# Side-chain swaps in a nanobody against a BrnT family toxin

The starting design is a 114-residue nanobody directed at a bacterial BrnT family toxin. All structures here are models, and every gain, loss or neutral effect is calculated rather than measured.

Target: MEIEWDEIKRFANLRKHGYDLAEAGMVFETPYLIDLDLRRDYGEDRWIVLGYLKGDLIVLVYTDRGEKARIISLRKATLKERRIYEKRITYRL

Starting design: QVQLVESGGGLVQAGGSLRLSCAASGSTLSLNSVGWYRQAPGKQRELVAAIILGGSTYYADSVKGRFTLSRDNAKNTVYLQMNSLKPEDTAVYYCNVLSFDDYWGQGTQVTVSS

This is the structural model for those sequences.
């Protein structure tokens, strides 16, 4: 799967959360959880992904742009989100 | 929401093979990642294999080289080919989307005799 991003949002995400949107593809290389993000009507389908990036459990939001995933945000998972992940996936480093 | 039905389990001797099927009804699998899990008596359910968006696959170390995932989009079905089966592979096998929801079907029993 190919990814894309907005460069302004990339640097904003790095400053705010410490994660680089350009590295989001690594999240899809190990087991993750994914659902449609129904928290709001965004006017488009958004996907929320809970998975690993470089040993950190993170939350990734993206939208489908045909052959590419447009990465919207990338942040560290909360303790509650980690418990959801561990309940469903017995993945150990 | 995707409804998934597991099938293909059975009794097989050690060293044998089985192919499990995970058929979706009412929805397509093309937008979801699918994993195979197993649960042996007295143990926690574990993820053994998963198809990831973009076509990558994950395998637990205990099954690498022996189990192979495949997908048939025309039949809306994911297969788990299990070769070189061992008694420790004995478990109920479940397929599920890799979602946040925590619900499970009946599964399919795989029993490997020595």
């Amino acid at each position: 799967m190919e990814i894309e991003w907005d460069e302004i949002k990339r640097f904003a995400n790095l400053r705010k959360h410490g994660y680089d949107l350009a590295e989001a593809g690594m999240v899809f290389e190990t087991p993750y959880l994914i659902d449609l993000d129904l928290r709001r009507d965004y006017g488009e389908d958004r996907w929320i992904v809970l998975g690993y990036l470089k040993g950190d459990l993170i939350v990734l939001v993206y939208t489908d742009r045909g052959e590419k995933a447009r990465i919207i945000s990338l942040r560290k998972a909360t303790l509650k989100e980690r418990r959801i992940y561990e309940k469903r996936i017995t993945y150990r480093l | 929401q995707v409804q998934l039905v597991e099938s293909g389990g059975g009794l097989v001797q050690a060293g044998g093979s089985l192919r499990l099927s995970c058929a979706a009804s009412g929805s397509t699998l093309s937008l979801n990642s699918v994993g195979w899990y197993r649960q042996a008596p007295g143990k926690q359910r574990e993820l053994v294999a998963a198809i990831i968006l973009g076509g990558s696959t994950y395998y637990a170390d205990s099954v690498k080289g022996r189990f192979t995932l495949s997908r048939d989009n025309a039949k809306n079905t994911v297969y788990l080919q299990m070769n070189s089966l061992k008694p420790e592979d004995t478990a109920v096998y479940y397929c599920n989307v890799l979602s946040f929801d925590d619900y499970w079907g009946q599964g399919t029993q795989v029993t490997v005799s020595s």

Numbering runs sequentially along each chain, without an antibody scheme, and swaps always belong to the binder.

The binder's CDR3 lies along a target strand: Leu98 pairs backbone to backbone with target Ile34, Phe100 rests against target Leu33, Ile34, Asp35, Ile48 and Leu50, and Asp102 forms a salt bridge with target Lys87. CDR2 covers the target's Phe28, Pro31 and Tyr32, and Ser33 in CDR1 hydrogen-bonds to that tyrosine.

## 1. Leu31Lys + Ile52Leu + Ser99Gly

Leu31 in CDR1 has no lasting contact, Ile52 in CDR2 touches target Phe28 and Tyr32, and Ser99 in CDR3 grazes the target. Predicted affinity increases, and this becomes the working design.

Leu52 meets target Glu29, Thr30 and Tyr32, while Lys31 finds no steady partner. The Gly99 backbone hydrogen-bonds to target Arg88, though Phe100 loses its backbone bond to target Asp35. Glycine's flexibility may help, but no swap is isolated.

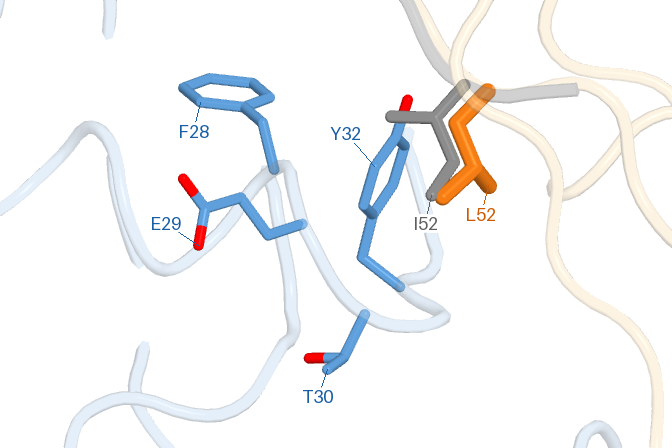
Ile52Leu beside target Phe28, Glu29, Thr30 and Tyr32, with the old side chain gray, the new one orange and target residues blue. These views use one predicted model apiece and draw its polar contacts as dashes; a bond that most other predictions lack is treated as absent in the text.

## 2. Leu53Tyr + Leu98Ile + Asp102Ile

Leu53 in CDR2 touches target Met1, Phe28 and Tyr32, Leu98 pairs with the strand, and Asp102 bridges to target Lys87. Predicted affinity is much lower, and no reliable binding geometry emerges. Isoleucine cannot form the salt bridge, which may contribute.

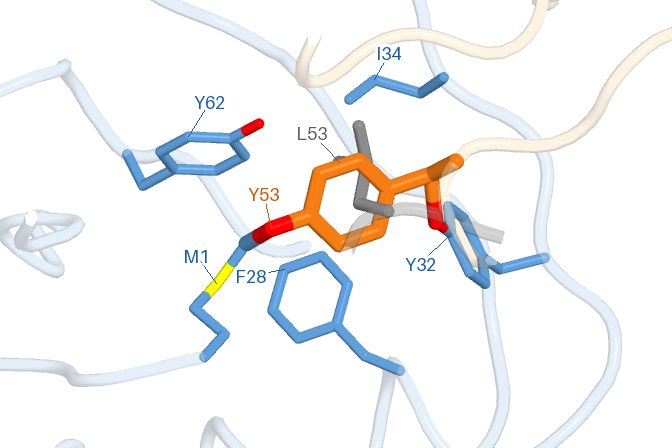
Leu53Tyr near target Met1, Phe28 and Tyr32.

## 3. Ser33Arg + Leu98Asn

Ser33 hydrogen-bonds to target Tyr32, and Leu98 holds target Ile34 through its backbone. The calculation strongly disfavors the pair and cannot place the binder with confidence. Arginine may be too large for the serine's site in this arrangement.

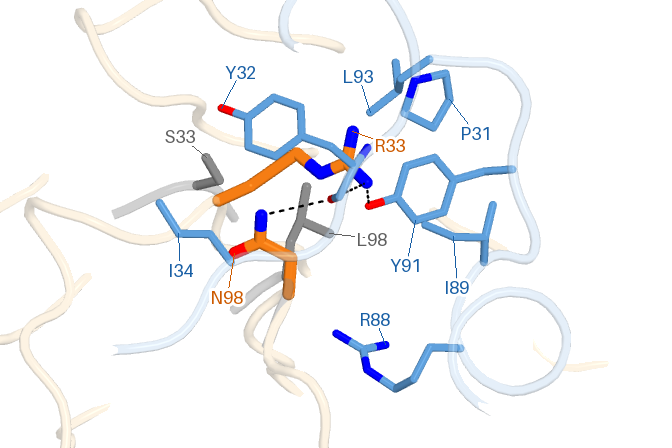
Ser33Arg + Leu98Asn with target Tyr32, Ile34 and Arg88.

## 4. Ser33Tyr + Leu53Pro + Leu98Asn

Ser33 and the Leu53 backbone both bond to target Tyr32, while Leu98 pairs with the strand. Predicted affinity decreases sharply, leaving the pose uncertain. Added bulk at 33 and a backbone-restricting proline could both disturb the hold on that tyrosine.

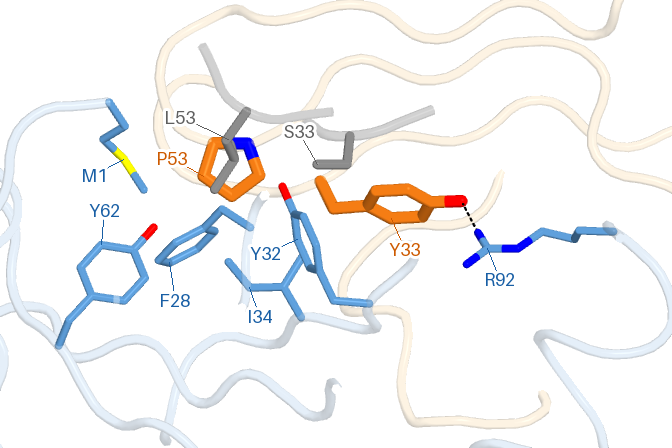
Leu53Pro + Ser33Tyr around target Phe28 and Tyr32.

## 5. Ser33Arg + Leu52Ile + Asp102Leu

Ser33 and Leu52 flank target Tyr32, and Asp102 pairs with target Lys87. The combination is computed to be highly unfavorable, with no dependable pose. Isoleucine at 52 was tolerated at the start, so the arginine or the missing acid seems the likelier cause.

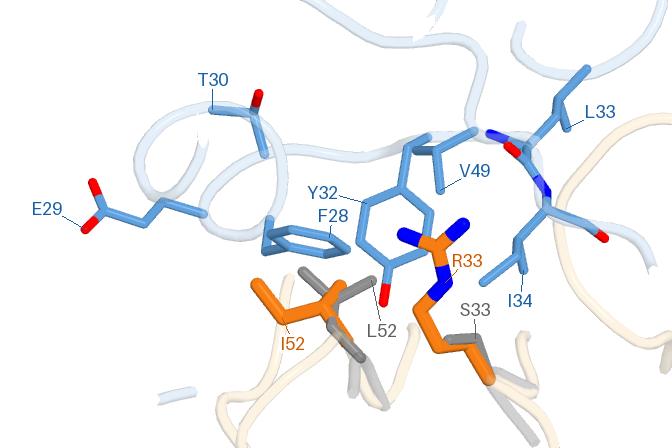
Leu52Ile + Ser33Arg overlaid on the earlier pose, near target Phe28 and Tyr32.

## 6. Leu52Phe + Tyr58Phe

Leu52 lies against target Glu29, Thr30 and Tyr32, and Tyr58 in CDR2 against target Pro31 and Tyr91. Predicted affinity is lower.

Both new rings touch target Pro31, and Phe52 keeps target Tyr32, but Phe58 no longer reaches target Tyr91. Phe100 regains its bond to target Asp35, while Ser33, Leu47 and Leu53 lose contacts along this target loop. The larger residue at 52 may push its neighbors away.

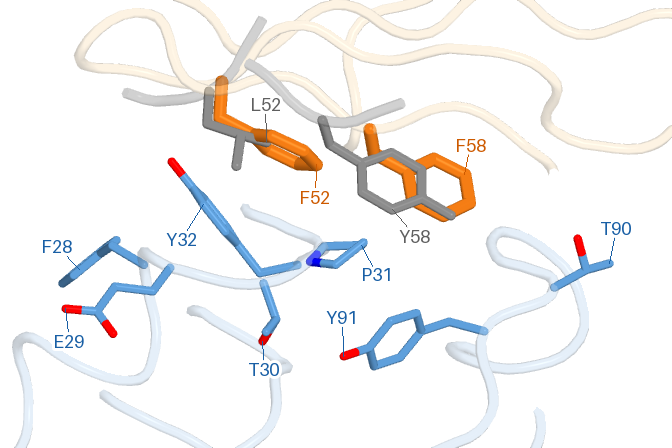
Leu52Phe + Tyr58Phe with target Pro31, Tyr32 and Tyr91.

## 7. Leu53Val + Phe100Trp + Asp102Trp

Leu53 covers target Phe28 and Tyr32, Phe100 fills the patch by target Ile48 and Leu50, and Asp102 meets target Lys87. These swaps are expected to reduce affinity greatly, and the complex is unresolved. The tryptophans may crowd CDR3, besides removing a charge pair.

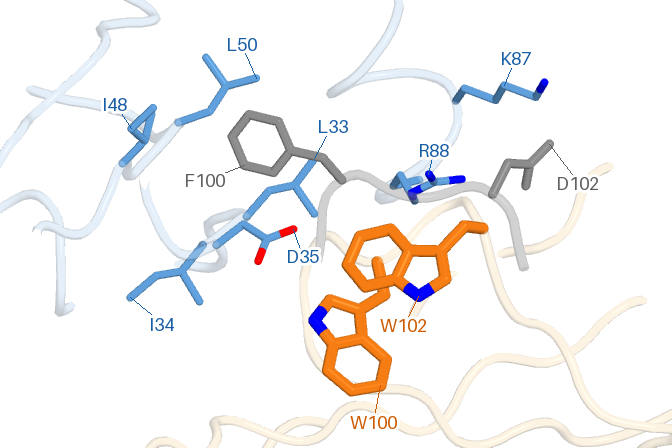
Phe100Trp + Asp102Trp overlaid on the earlier pose, with target Ile48, Leu50 and Lys87.

## 8. Leu53Ser + Phe100Ala + Asp101Val

Leu53 and Phe100 supply nonpolar contacts. Asp101 bonds to target Arg88 through its backbone but sits near the like-charged target Asp35. Predicted affinity is far lower, without a convincing pose. Any relief from repulsion is probably outweighed by the lost hydrophobic surface.

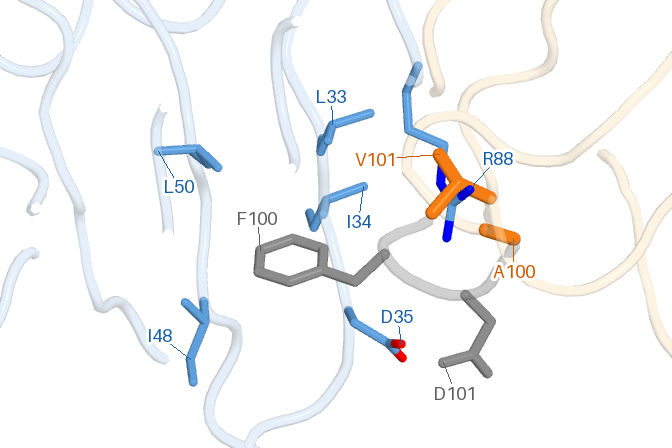
Phe100Ala + Asp101Val overlaid on the earlier pose, with target Asp35, Leu50 and Arg88.

## 9. Leu52Glu + Phe100Leu

Leu52 sits by target Glu29 and Tyr32, and Phe100 spans target Leu33 to Asp35, Ile48 and Leu50. The calculation disfavors this variant.

The binder docks differently, with Glu52 bridging to target Arg88 and Leu100 touching target Ile48, Val59 and Glu81. An acid near target Glu29 may discourage the former arrangement.

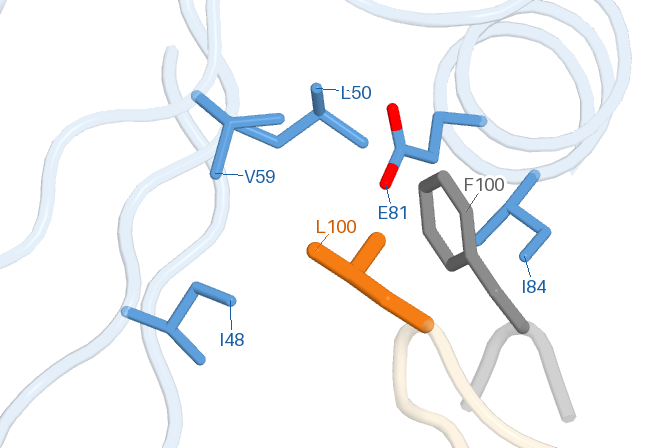
Phe100Leu with target Ile48, Val59 and Glu81, the old binder overlaid on the new pose.

## 10. Leu52Ser + Leu98Trp + Asp102Tyr

Leu52 contacts target Tyr32, Leu98 pairs with target Ile34, and Asp102 binds target Lys87. Predicted affinity decreases steeply, and no placement is trustworthy. Lost packing, bulk beside the strand and the missing salt bridge are all plausible causes.

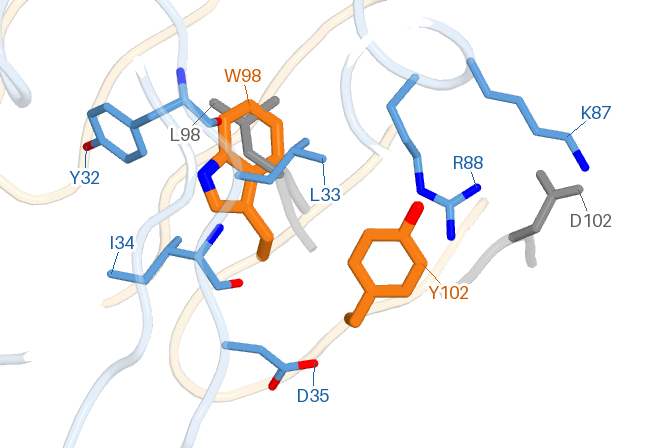
Asp102Tyr + Leu98Trp overlaid on the earlier pose, with target Ile34 and Lys87.

## 11. Leu53Ser + Leu98Ile + Phe100Leu

Leu53 touches target Met1, Phe28 and Tyr32, Leu98 pairs with the strand, and Phe100 occupies the hydrophobic patch. The set is computed to be unfavorable.

In an altered pose, Ser53 keeps only target Tyr32, and Ile98 loses the backbone pairing. Leu100 bonds through its backbone to target Asp35 and Arg88 and covers much of the patch, but misses target Ile48. Leucine appears to be only a partial substitute for the ring.

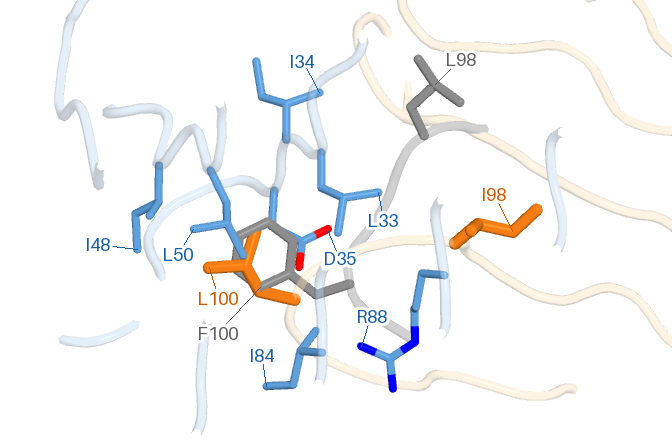
Phe100Leu + Leu98Ile with target Ile34, Ile48 and Leu50.

## 12. Leu52Asn + Tyr58Leu + Asp102Tyr

Leu52 and Tyr58 cover the target loop around Pro31, and Asp102 pairs with target Lys87. A large decrease in affinity is predicted, with the binder's position in doubt. Weakening the CDR2 and CDR3 contacts together may leave too little anchorage.

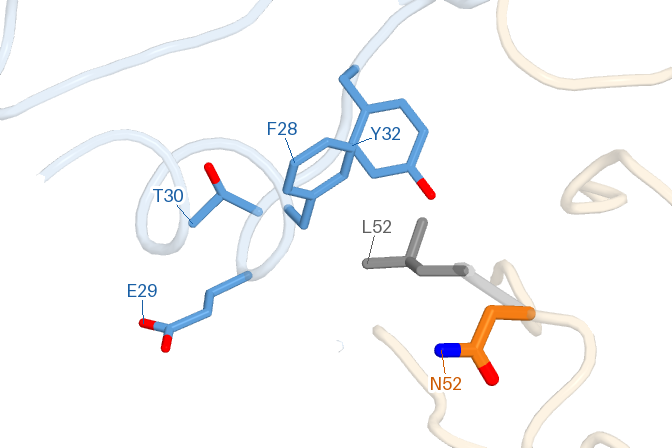
Leu52Asn overlaid on the earlier pose, near target Glu29, Thr30 and Tyr32.

## 13. Ser33Arg + Tyr58Lys + Gly99Thr

Ser33 bonds to target Tyr32, Tyr58 touches target Pro31 and Tyr91, and the Gly99 backbone bonds to target Arg88. This trio is heavily disfavored by the calculation and yields no credible pose. Branched threonine may constrain CDR3, and lysine lacks the ring's flat packing surface.

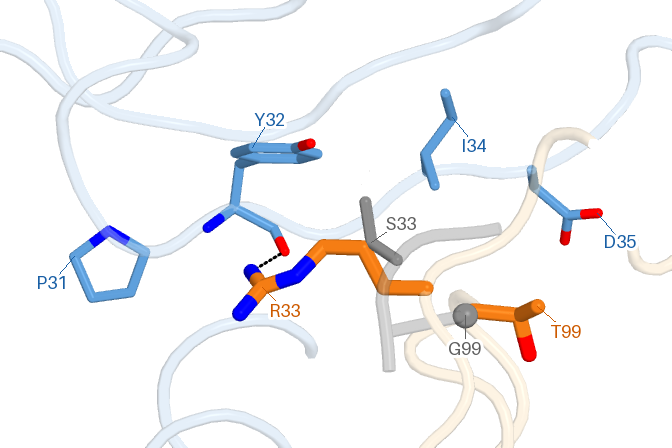
Gly99Thr + Ser33Arg with target Tyr32, Ile34 and Asp35.

## 14. Tyr58Val + Leu98Val + Phe100Ile

Tyr58 rests on target Pro31 and Tyr91, while Leu98 and Phe100 line the strand at target Ile34. Predicted affinity is much lower, and the docking is uncertain. All the replacements are hydrophobic but smaller, suggesting that reach and shape matter too.

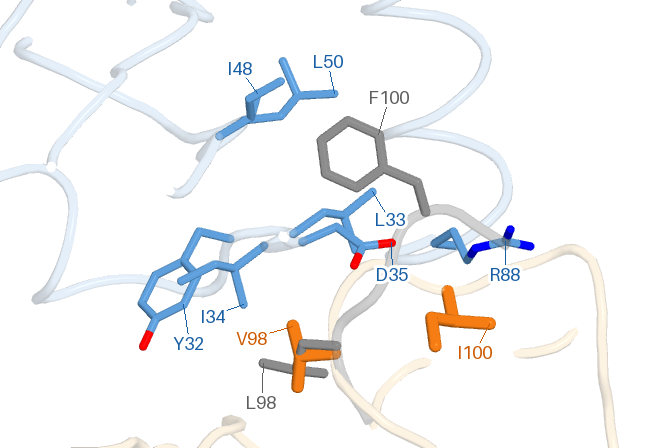
Phe100Ile + Leu98Val overlaid on the earlier pose, with target Ile34, Ile48 and Leu50.

## 15. Asn32Tyr + Leu98Asn

Asn32 in CDR1 has no steady partner, and Leu98 pairs with target Ile34. Predicted affinity increases greatly, making this the working design.

The binder's Tyr32 lies against target Ile34, Asp35 and Trp47 and hydrogen-bonds to Asp35. Asn98 keeps the strand pairing and adds a bond to the backbone of target Tyr32. The pose shifts: Thr28 and Lys31 reach target Trp47, and Lys31 bridges to target Asp64, while Ser33 and Leu47 let go of target Tyr32 and Pro31.

Asn98 also appeared in the disfavored steps 3 and 4. The tyrosine may be what draws CDR1 onto this surface, though neither swap is tested alone.

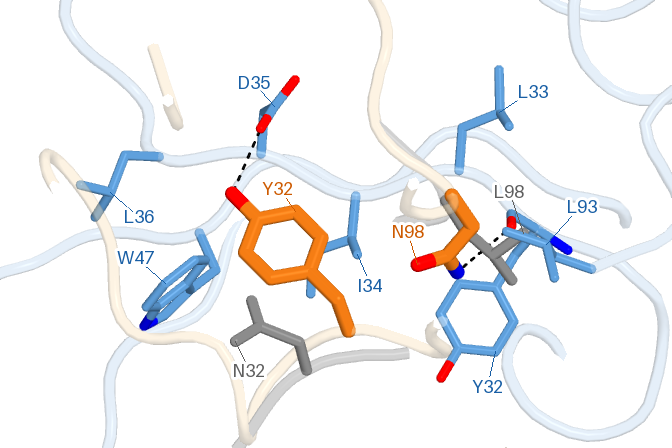
Leu98Asn + Asn32Tyr with target Tyr32, Ile34, Asp35 and Trp47.

## 16. Tyr32Lys + Phe100Gly + Asp102Ala

The binder's Tyr32 sits by target Trp47, and Phe100 fills the patch, now including target Ile84. Asp102 bridges to target Lys87 and Arg88. The swaps are expected to reduce affinity severely, and no firm pose remains. Removing both rings and the acid probably strips away the main anchors.

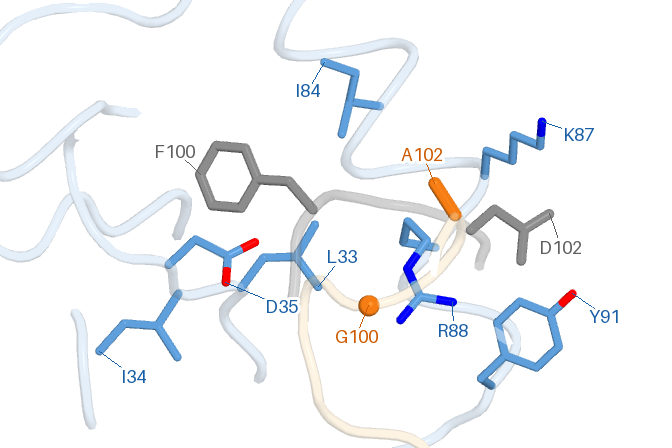
Phe100Gly + Asp102Ala overlaid on the earlier pose, with target Ile84, Lys87 and Arg88.

## 17. Lys31Leu + Gly35Lys + Val97Tyr

Lys31 engages target Trp47, Tyr62 and Asp64. Gly35 in CDR1 brushes target Leu93, and the Val97 backbone in CDR3 bonds to target Arg88. The change is computed to be very unfavorable, with no reliable geometry. Leucine cannot make the lysine's polar bonds, and the larger residues may not fit.

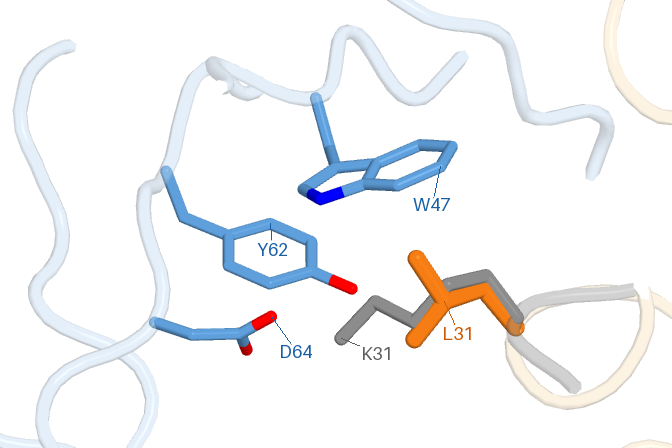
Lys31Leu overlaid on the earlier pose, with target Trp47, Tyr62 and Asp64.

## 18. Gly26Tyr + Ser33Arg + Gly99Asn

In CDR1, Gly26 and Ser33 only graze target Leu36 and Leu93, respectively. Gly99 bonds to target Arg88 through its backbone. The calculation favors this variant, and it becomes the working design.

Arg33 lies along target Leu93 and bonds to the backbones of target Tyr32 and Leu93. Asn99 keeps the backbone bond to target Arg88 and adds a side-chain one. Tyr26 remains peripheral, and the packing of Thr28 on target Trp47 and of binder Tyr32 on target Asp35 is lost. Arg33 belonged to disfavored variants in steps 3, 5 and 13, so the shifted pose may have made room for it.

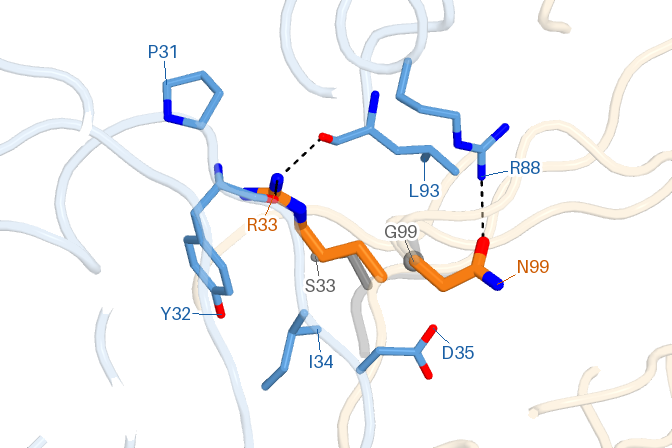
Gly99Asn + Ser33Arg with target Tyr32, Arg88 and Leu93.

## 19. Tyr58Ser + Asn98Glu + Phe100Tyr

Tyr58 now just skims target Arg92, Asn98 bonds to the backbones of target Tyr32 and Ile34, and Phe100 fills the patch. Predicted affinity decreases markedly, and the model settles on no clear pose. Glutamate lacks asparagine's side-chain hydrogen-bond donor, and a hydroxyl may suit the nonpolar patch poorly.

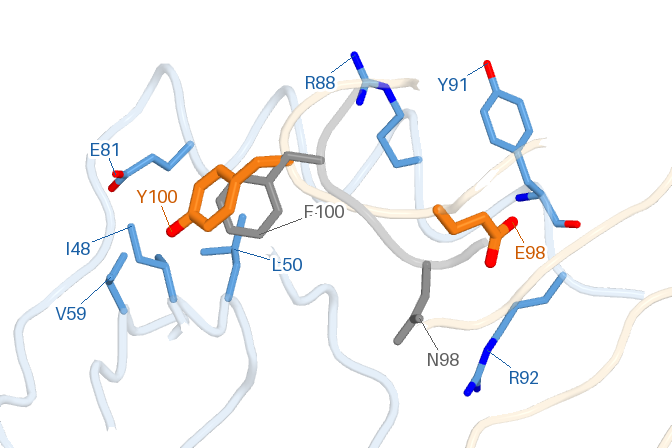
Phe100Tyr + Asn98Glu with target Ile48, Leu50 and Arg88.

## What the predictions favor for this target

The best design comes from step 18 and carries the swaps of steps 1, 15 and 18. Its predicted affinity is far higher than the start's, and its interface is modelled with confidence.

Final design: QVQLVESGGGLVQAGGSLRLSCAASYSTLSKYRVGWYRQAPGKQRELVAAILLGGSTYYADSVKGRFTLSRDNAKNTVYLQMNSLKPEDTAVYYCNVNNFDDYWGQGTQVTVSS

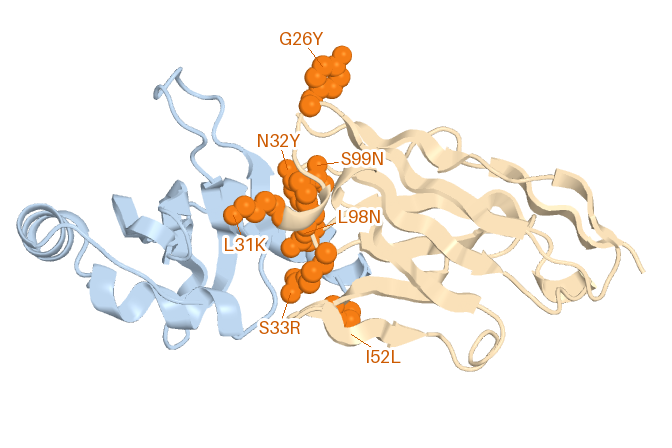
The whole final complex, target pale blue and binder pale orange, with side chains that differ from the start as orange spheres.

The predictions favor a CDR3 paired with the target strand at Ile34, with phenylalanine at 100 against target Leu33, Ile48 and Leu50. Small amides at 98 and 99 bond to the target's Tyr32 backbone and Arg88, and an acid at 102 meets target Lys87 and Arg88.

In CDR1, they favor lysine at 31 for target Asp64, a hydrogen-bonding aromatic at 32 for target Trp47 and Asp35, and, in the shifted pose, arginine at 33 for exposed target backbone. Leu53 covers target Tyr32, while framework Tyr37, Leu47 and Trp104 enclose the target's Tyr91 to Leu93 tail.

The calculations argue against replacing Phe100, removing the charge at 102, or replacing Leu53. Every such variant fares worse, although always with other swaps alongside. Positions 33 and 98 show the need for that caution: residues from disfavored combinations end up in the best design once their surroundings change.